Editing a nanobody against a SKP1 component protein

The target is the SKP1 component POZ domain-containing protein from Steinernema hermaphroditum.

Target sequence, possibly one domain of the protein: MAFYLLETSDKQILKISPEALKMSAVLKATLNFYEQMGDSNENRTLKLLEVDSRTATKIVEYCEKFHEKKAVQSYHDLPKEELAFFTMDFGDLVQFANAVNYLAIDKAFKHVCKYINYTYVRYKTTEEIRRTFFQ

Starting nanobody, numbered sequentially rather than by an antibody scheme: EVQLVESGGGLVQAGESLRLSCAASGSSPKFYMWGWYRQPPGKQREGVAAIFGSEYTIYAESVKGRFAISKANAKNTVYLQMNSLRPEDTAVYYCKVDKSNGGYWGQGTQVTVSS

Predicted structure:
Amino acid sequence: MAFYLLETSDKQILKISPEALKMSAVLKATLNFYEQMGDSNENRTLKLLEVDSRTATKIVEYCEKFHEKKAVQSYHDLPKEELAFFTMDFGDLVQFANAVNYLAIDKAFKHVCKYINYTYVRYKTTEEIRRTFFQ
Amino acid sequence: EVQLVESGGGLVQAGESLRLSCAASGSSPKFYMWGWYRQPPGKQREGVAAIFGSEYTIYAESVKGRFAISKANAKNTVYLQMNSLRPEDTAVYYCKVDKSNGGYWGQGTQVTVSS
């Protein structure tokens, strides 16, 4: 009632509020289909077949924190809170981006893409960009 | 605007098979979900099988092992293979697709299974 359960690919259980869950078009459609099957309400646990607990934790954190927030408008307008959220290893950032794309969390995908551009591309020389992405 | 056309329904005897098809037309290139629903006589429409993204499938317990959903992206078409049909599978079968801003339904195709 106050939350749904997500089972990650590495079998961990995370809680997510209904409002945060609805940021994912995939998970929202899954819930809707379960409700229309007429089966019992065991369908409160949704499986994340391709998302491990490390990545899923960041995704839940994003969705709980930002589901009411306005889309990012400009790179220089990123609040420190949003910048701090995305401060992580580049590999983890890529995993986050892939997973939110997979789960069709469009707001998160656009947000992480703008952060990547702001942090790793904007105002960089060709050589700096090559070093970051093509080592 | 998306239009869905179901085909492949009909009258069969228990134990036989049918294959339903649903072709999508219109300008919308991507769907999050392709689904089959059915409405048995005198009952509410219920979900039967769905495919999410490329390969994630969900089946109602009553059809697991007998029905298989698949899609052909190049043809913008989803299929429902229905094997070992039972009289309780008698229903109007509907195709549905979901996008970010809503869902679209087909007109339905009748499947009748006699004992």
């Amino acid at each position: 009632m106050a939350f749904y359960l997500l089972e990650t690919s590495d079998k961990q259980i995370l809680k997510i509020s209904p409002e945060a869950l609805k940021m994912s078009a995939v998970l929202k459609a899954t819930l809707n289909f379960y409700e229309q099957m007429g089966d019992s309400n065991e369908n409160r646990t949704l499986k994340l077949l391709e998302v491990d607990s490390r990545t899923a934790t960041k995704i839940v954190e994003y969705c709980e924190k930002f589901h009411e927030k306005k889309a990012v408008q400009s790179y220089h307008d990123l609040p420190k809170e949003e910048l701090a959220f995305f401060t992580m290893d580049f590999g983890d950032l890529v995993q986050f981006a892939n997973a939110v794309n997979y789960l069709a969390i469009d707001k998160a995908f656009k947000h992480v893409c703008k952060y990547i551009n702001y942090t790793y591309v904007r105002y960089k020389t060709t050589e700096e960009i090559r070093r970051t992405f093509f080592q | 605007e998306v239009q869905l056309v179901e085909s492949g329904g009909g009258l069969v005897q228990a134990g036989e098979s049918l294959r339903l098809s649903c072709a999508a037309s219109g300008s919308s290139p991507k769907f999050y979900m392709w689904g089959w629903y059915r409405q048995p006589p005198g009952k509410q429409r219920e979900g039967v099988a769905a495919i999410f993204g490329s390969e994630y499938t969900i089946y109602a317990e009553s059809v697991k092992g007998r029905f298989a959903i698949s899609k052909a992206n190049a043809k913008n078409t989803v299929y429902l293979q229905m094997n070992s049909l039972r009289p309780e599978d008698t229903a109007v079968y509907y195709c549905k697709v979901d996008k970010s801003n809503g869902g679209y339904w087909g007109q339905g195709t009748q499947v009748t299974v006699s004992s």

Every structure and outcome described here is a computational prediction, and none is measured.

1. The edit is p.Asp98Glu, in the binder's CDR3, and the predicted binding call is an improvement on the starting design. Asp98 only grazes target Ala29, and the longer Glu98 keeps the negative charge but finds no lasting partner. The contacts do not explain the gain. This design becomes the running best.

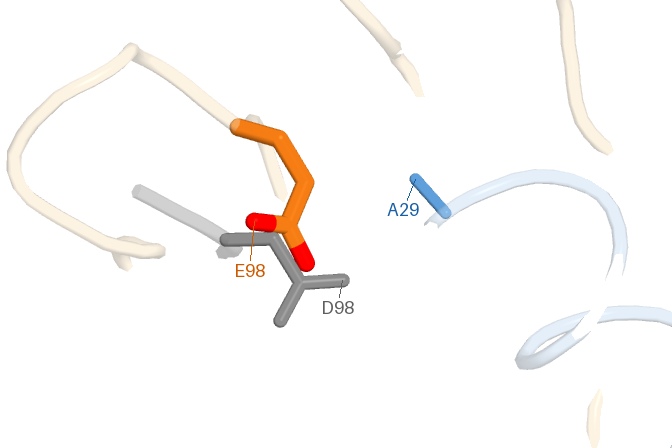
Close-up of p.Asp98Glu near target Ala29, with the old side chain in gray, the new one in orange and the target in blue. Each close-up shows one of several predicted models, with close polar atoms joined by dashes; the description keeps to bonds found in a majority of the models.

2. Per the model, binding after p.Ile58Arg, in CDR2, moves downward from the running best. Ile58 rests against target Phe33, Tyr34 and Met37, a hydrophobic patch on a helix. Arginine stays against Tyr34 and hydrogen-bonds to it, but gives up the other two. Elsewhere, target Ala29 trades binder Phe52 for Glu98. One hydrogen bond seems poor compensation for the lost nonpolar packing, and Ile58 stays.

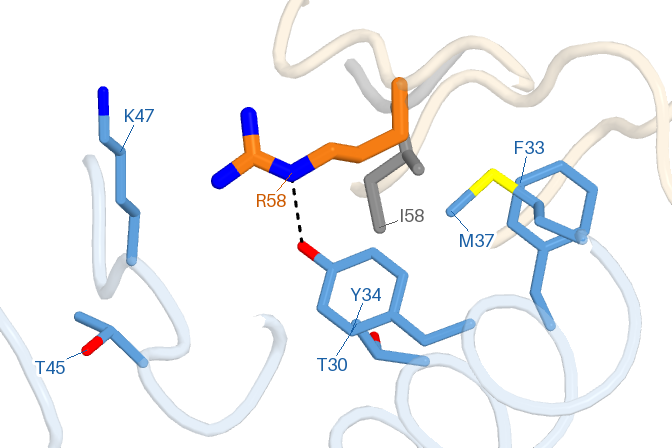
Close-up of p.Ile58Arg with target Thr30, Phe33, Tyr34, Met37, Thr45 and Lys47.

3. Versus the running best, the CDR2 variant p.Ala50Trp is predicted to be a far weaker binder. The methyl group of Ala50 sits against target Phe33. With tryptophan, the model cannot place the binder reliably, so there are no new contacts to interpret. A plausible reading is that the large indole ring has no room here. Ala50 is retained.

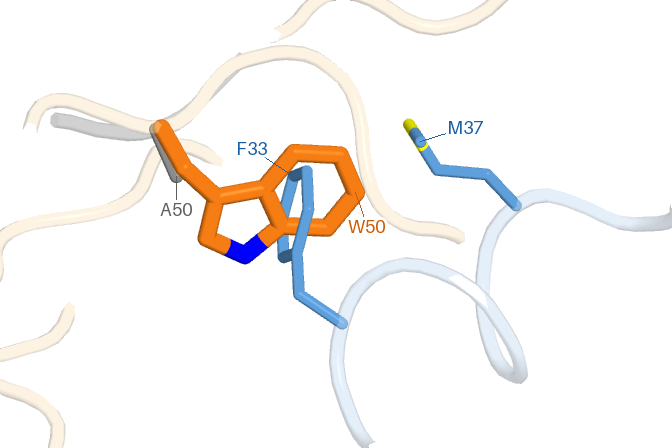
Close-up of p.Ala50Trp, laid onto the earlier design's pose, with target Phe33 and Met37.

4. The joint effect of p.Phe52Met, p.Glu55Asn and p.Ile58Tyr, all in CDR2, is predicted target engagement comparable to the running best. Phe52 lies against target Ala29, Thr30 and Phe33, whereas methionine only brushes Val26 and Thr30. Asn55 removes a negative charge near target Glu50, and Tyr58 covers target Thr30 and Phe33 but leaves Tyr34 and Met37. Binder Met33 and Glu98 pick up target Ala29, while binder Tyr37 and Tyr56 lose hydrogen bonds to target Gln36 and Tyr34, respectively. Gains and losses may cancel, and none of the edits is kept.

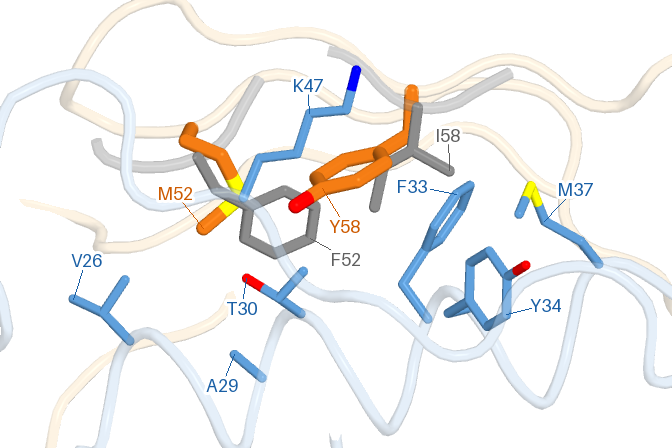
Close-up of p.Ile58Tyr and p.Phe52Met with target Val26, Ala29, Thr30, Phe33, Tyr34 and Met37.

5. For p.Ser54Asp, in CDR2, the computed binding call is essentially unchanged from the running best. Ser54 hydrogen-bonds to target Glu50, while aspartate, a poor partner for another carboxylate, makes no persistent contact. That bond apparently contributes little. Serine remains.

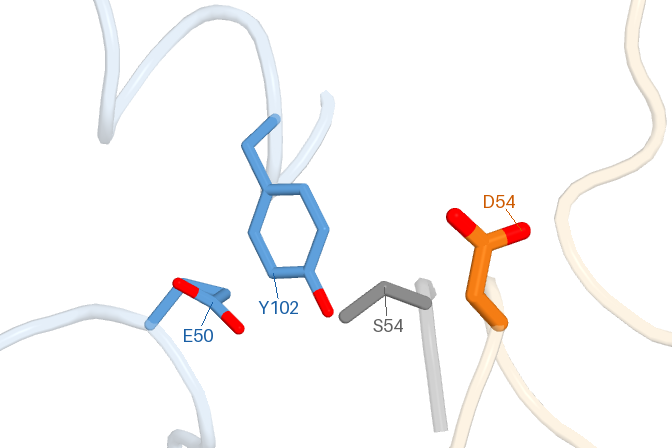
Close-up of p.Ser54Asp with target Glu50 and Tyr102.

6. Per the model, binding after p.Ser54Lys moves neither up nor down appreciably from the running best. Lysine could in principle replace serine's hydrogen bond to target Glu50 with a salt bridge, but it only skims Glu50 and Tyr102. Placing opposite charges near each other does not ensure that they pair. The edit is set aside.

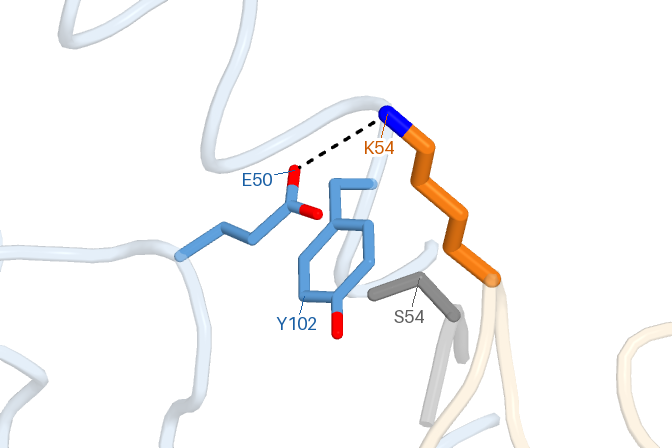
Close-up of p.Ser54Lys with target Glu50 and Tyr102.

7. Versus the running best, the design with p.Phe52Leu and p.Tyr56Asp in CDR2 and p.Asn101Asp in CDR3 is predicted to be the stronger binder. Leu52 reduces phenylalanine's packing with target Ala29, Thr30 and Phe33 to a light touch on Thr30. Asp56 keeps target Leu49 but loses tyrosine's contact with Lys47 and hydrogen bond to Tyr34. Binder position 101 has no stable partner before or after. The new contacts appear elsewhere: binder Met33 and Glu98 meet target Ala29, and binder Ser54 hydrogen-bonds to target Tyr102. Smaller side chains may let the binder settle differently, but no single edit can be credited. All three enter the running best.

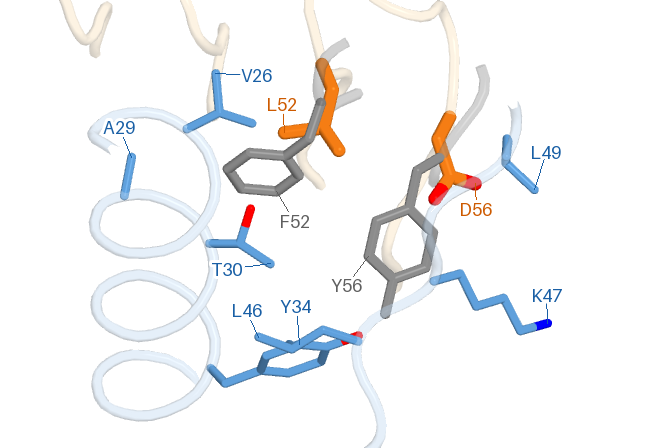
Close-up of p.Tyr56Asp and p.Phe52Leu with target Ala29, Thr30, Tyr34, Lys47 and Leu49.

8. The predicted effect of p.Asp56Gln, in CDR2, is better target engagement than the running best. Both side chains lie against target Leu49, so the contacts alone do not account for the difference. A neutral amide may be easier to hold beside a leucine than a carboxylate, which is costly to strip of water. Gln56 is carried forward.

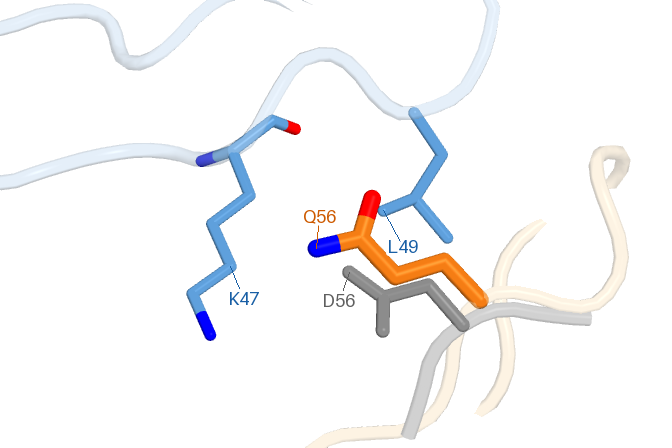
Close-up of p.Asp56Gln with target Lys47 and Leu49.

9. The edit is p.Lys30Arg, in CDR1, and predicted binding is about level with the running best. Lysine has no regular contact with the target, while arginine hydrogen-bonds to the backbone of target Asn101. Such a bond may merely replace one with water, for little net return. The binder keeps Lys30.

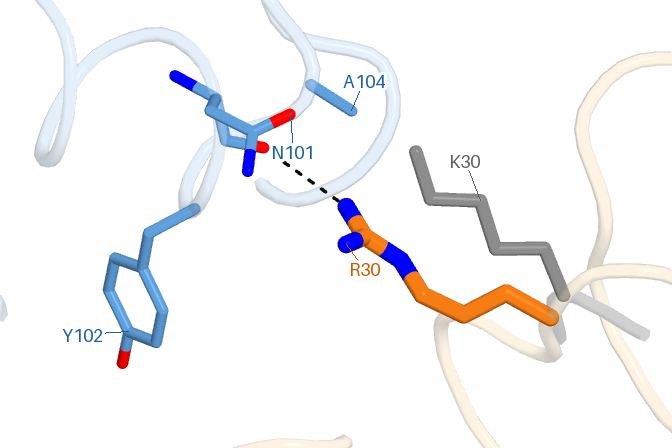
Close-up of p.Lys30Arg with target Asn101, Tyr102 and Ala104.

10. Per the model, binding after p.Met33Leu, in CDR1, stays close to that of the running best. The flexible methionine reaches target Ala29, Thr30 and Phe33, while the shorter, branched leucine reaches only Ala29. The extra reach seems dispensable, at least with another hydrophobic residue in its place. Met33 stays.

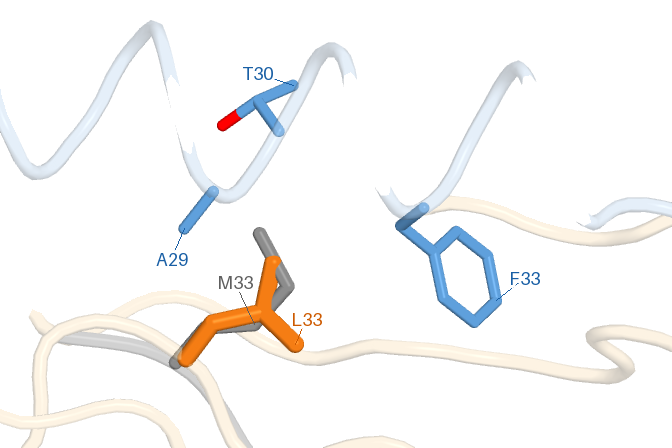
Close-up of p.Met33Leu with target Ala29, Thr30 and Phe33.

11. Versus the running best, the variant with p.Ile58Tyr alone is expected to be the weaker binder. Tyrosine retains target Phe33 and Tyr34 but exchanges Met37 for Thr30. Binder Ala60 picks up Met37, and binder Tyr37 loses its hydrogen bond to target Gln36. As with arginine, the likely trouble is a poorer fit to the patch that isoleucine spans. In design 4, the accompanying edits or the different background may have masked this cost. Ile58 is retained.

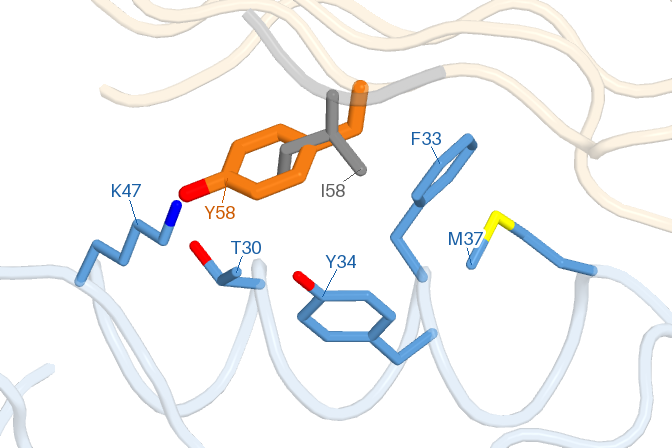
Close-up of p.Ile58Tyr with target Thr30, Phe33, Tyr34, Met37 and Lys47.

12. The modelled effect of p.Ser54Val is reduced target engagement relative to the running best. Ser54 now both touches target Tyr102 and hydrogen-bonds to it, and valine, lacking a hydroxyl, keeps only the touch. Binder Leu52 gains target Ala29 and Thr30, while binder Glu98 loses Ala29. The bond to Tyr102 probably matters, and it had not yet formed when aspartate and lysine were tolerated here. The edit is dropped.

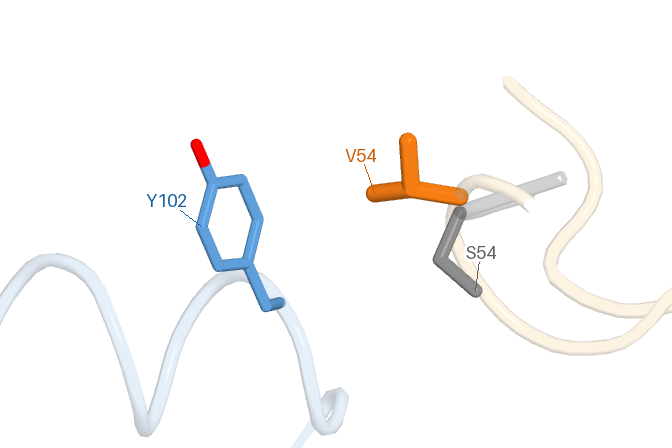
Close-up of p.Ser54Val with target Tyr102.

13. For p.Ser54Asn, the predicted binding call is about the same as for the running best. Asparagine preserves both the packing and the hydrogen bond with target Tyr102. Set beside valine, this supports the idea that a compact polar group able to make that bond suits the position. With no clear gain, Ser54 stays.

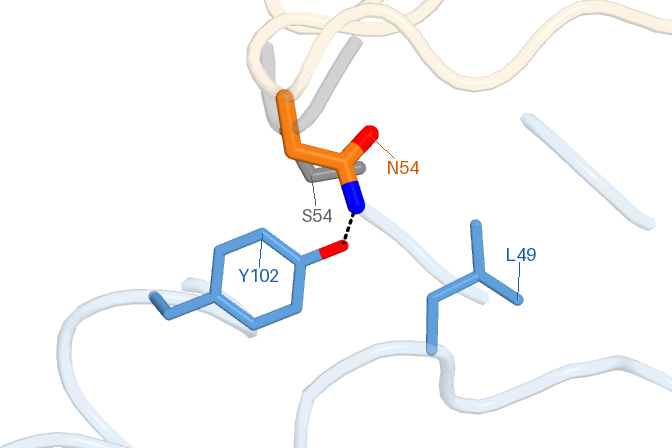
Close-up of p.Ser54Asn with target Leu49 and Tyr102.

14. Per the model, binding after p.Ala50Met and p.Ser54Arg in CDR2, with p.Lys96Ala in CDR3, falls far below the running best. Met50 adds target Thr30 to alanine's contact with Phe33. Arg54 stays against target Tyr102 but exchanges the hydrogen bond for a salt bridge with target Glu50. Ala96 loses lysine's faint contact with target Gln36. Binder Met33 also leaves target Phe33, and binder Tyr37 loses its bond to Gln36. Crowding at binder position 50 would echo design 3, but the causes cannot be separated. All three edits are discarded.

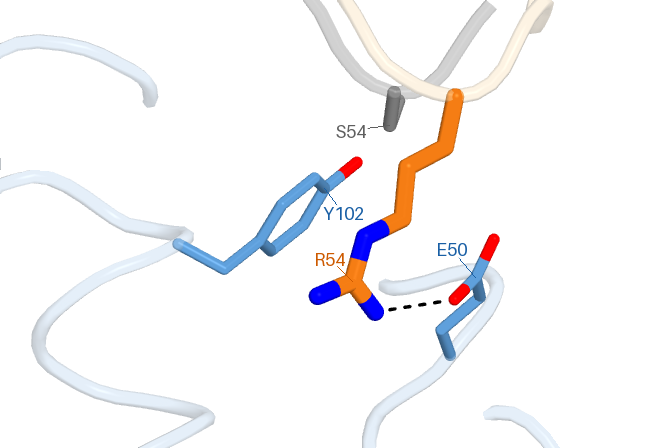
Close-up of p.Ser54Arg with target Glu50 and Tyr102.

15. Versus the running best, the p.Glu98Asp variant is predicted to be about as good a binder. Either acid now sits against target Ala29, although with aspartate binder Tyr37 loses its hydrogen bond to target Gln36. This edit reverses design 1, which suggests that glutamate's earlier advantage depends on the surrounding sequence. Glu98 remains.

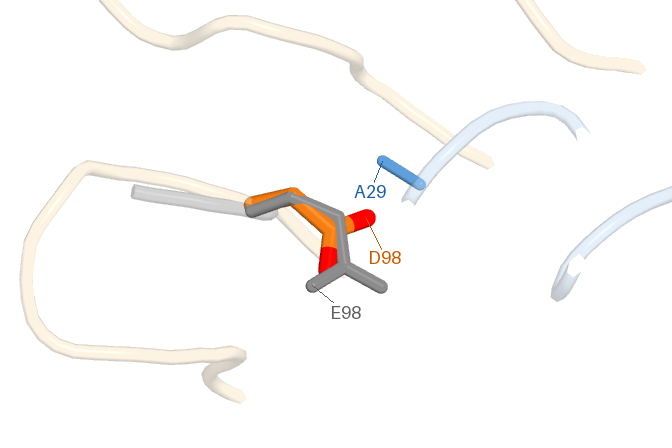
Close-up of p.Glu98Asp with target Ala29.

16. The computed effect of p.Tyr32Asp, in CDR1, is weaker target engagement than the running best. Tyrosine spans target Ala25, Val26 and Ala104, whereas aspartate reaches only the first two. A short, charged side chain probably suits this nonpolar surface less well than an aromatic ring. Binder Tyr37 again loses its bond to target Gln36, though design 15 tolerates that loss. Tyr32 is kept.

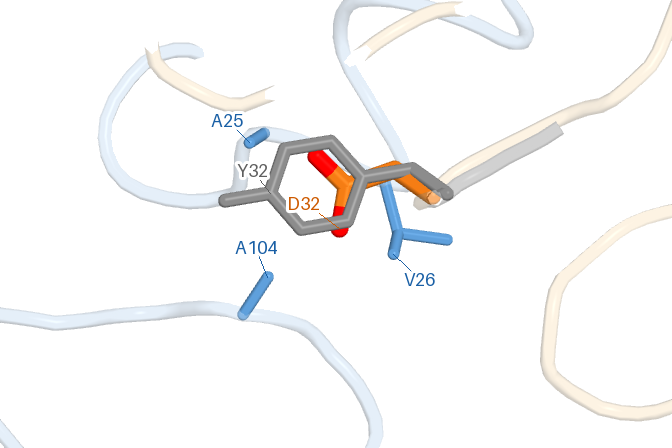
Close-up of p.Tyr32Asp with target Ala25, Val26 and Ala104.

17. The edits are p.Ala50Gly, p.Ser54Gln and p.Glu98Tyr, and predicted binding is greatly weakened relative to the running best. Without alanine's methyl group, Gly50 hardly reaches target Phe33. Gln54 gives up the packing and hydrogen bond with target Tyr102 for a glancing contact with Glu50. Tyr98, like glutamate, meets target Ala29. The two CDR2 losses are plausible causes, but neither is isolated. None of the edits is adopted.

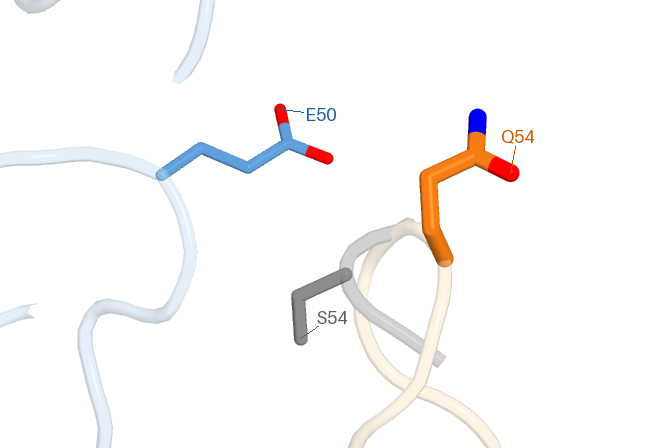
Close-up of p.Ser54Gln, with the old binder laid onto the new pose, near target Glu50.

18. Per the model, binding after p.Glu98Trp, in CDR3, hardly moves from the running best. Tryptophan lies against target Ala29 as glutamate does, and its large ring gains no further partner. In this background the position seems tolerant of both size and charge. Glu98 stays.

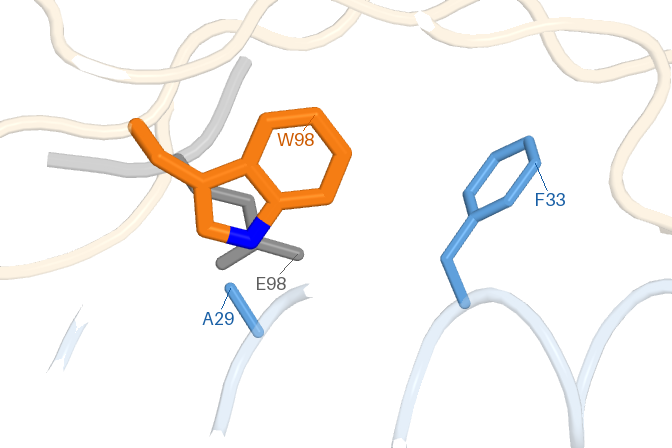
Close-up of p.Glu98Trp with target Ala29 and Phe33.

The overall best is design 8, which differs from the start by p.Phe52Leu, p.Tyr56Gln, p.Asp98Glu and p.Asn101Asp. It is predicted to bind far better than the starting nanobody, with moderate confidence in its modelled interface.

Final sequence: EVQLVESGGGLVQAGESLRLSCAASGSSPKFYMWGWYRQPPGKQREGVAAILGSEQTIYAESVKGRFAISKANAKNTVYLQMNSLRPEDTAVYYCKVEKSDGGYWGQGTQVTVSS

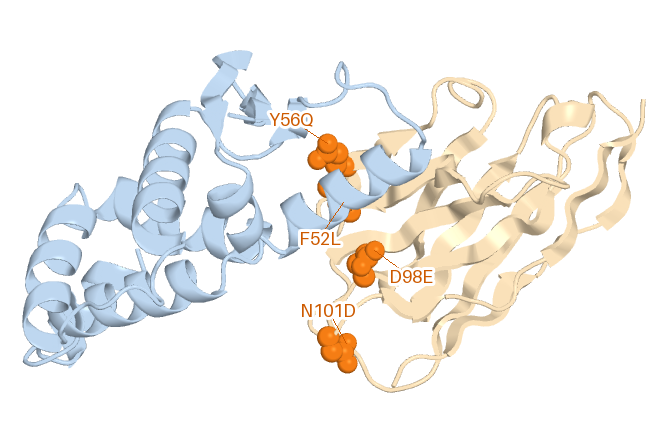
The whole final complex, with the target in pale blue, the binder in pale orange and the side chains that differ from the start as orange spheres.

The predictions favor a binder that fits closely over the target's largely nonpolar helical surface from Ala25 to Met37. They favor an aromatic Tyr32 against target Ala25, Val26 and Ala104, a small Ala50 against target Phe33, and a branched, hydrophobic Ile58 across target Phe33, Tyr34 and Met37. Binder position 33 meets target Ala29 with either methionine or leucine. In the binder's framework, Tyr37 and the backbone of Gly47 hydrogen-bond to target Gln36, though neither is tested by an edit.

Around this core, the predictions favor serine or asparagine at binder position 54 to bond with target Tyr102, and neutral glutamine over aspartate at 56, beside target Leu49. Binder position 98 is permissive in the final background, and Leu52 and Asp101 are supported only as part of a combined change. The predictions disfavor tryptophan at binder position 50, arginine or tyrosine at 58, aspartate at 32 and valine at 54. Methionine and glycine at 50 also warrant caution, although each appears only alongside other edits.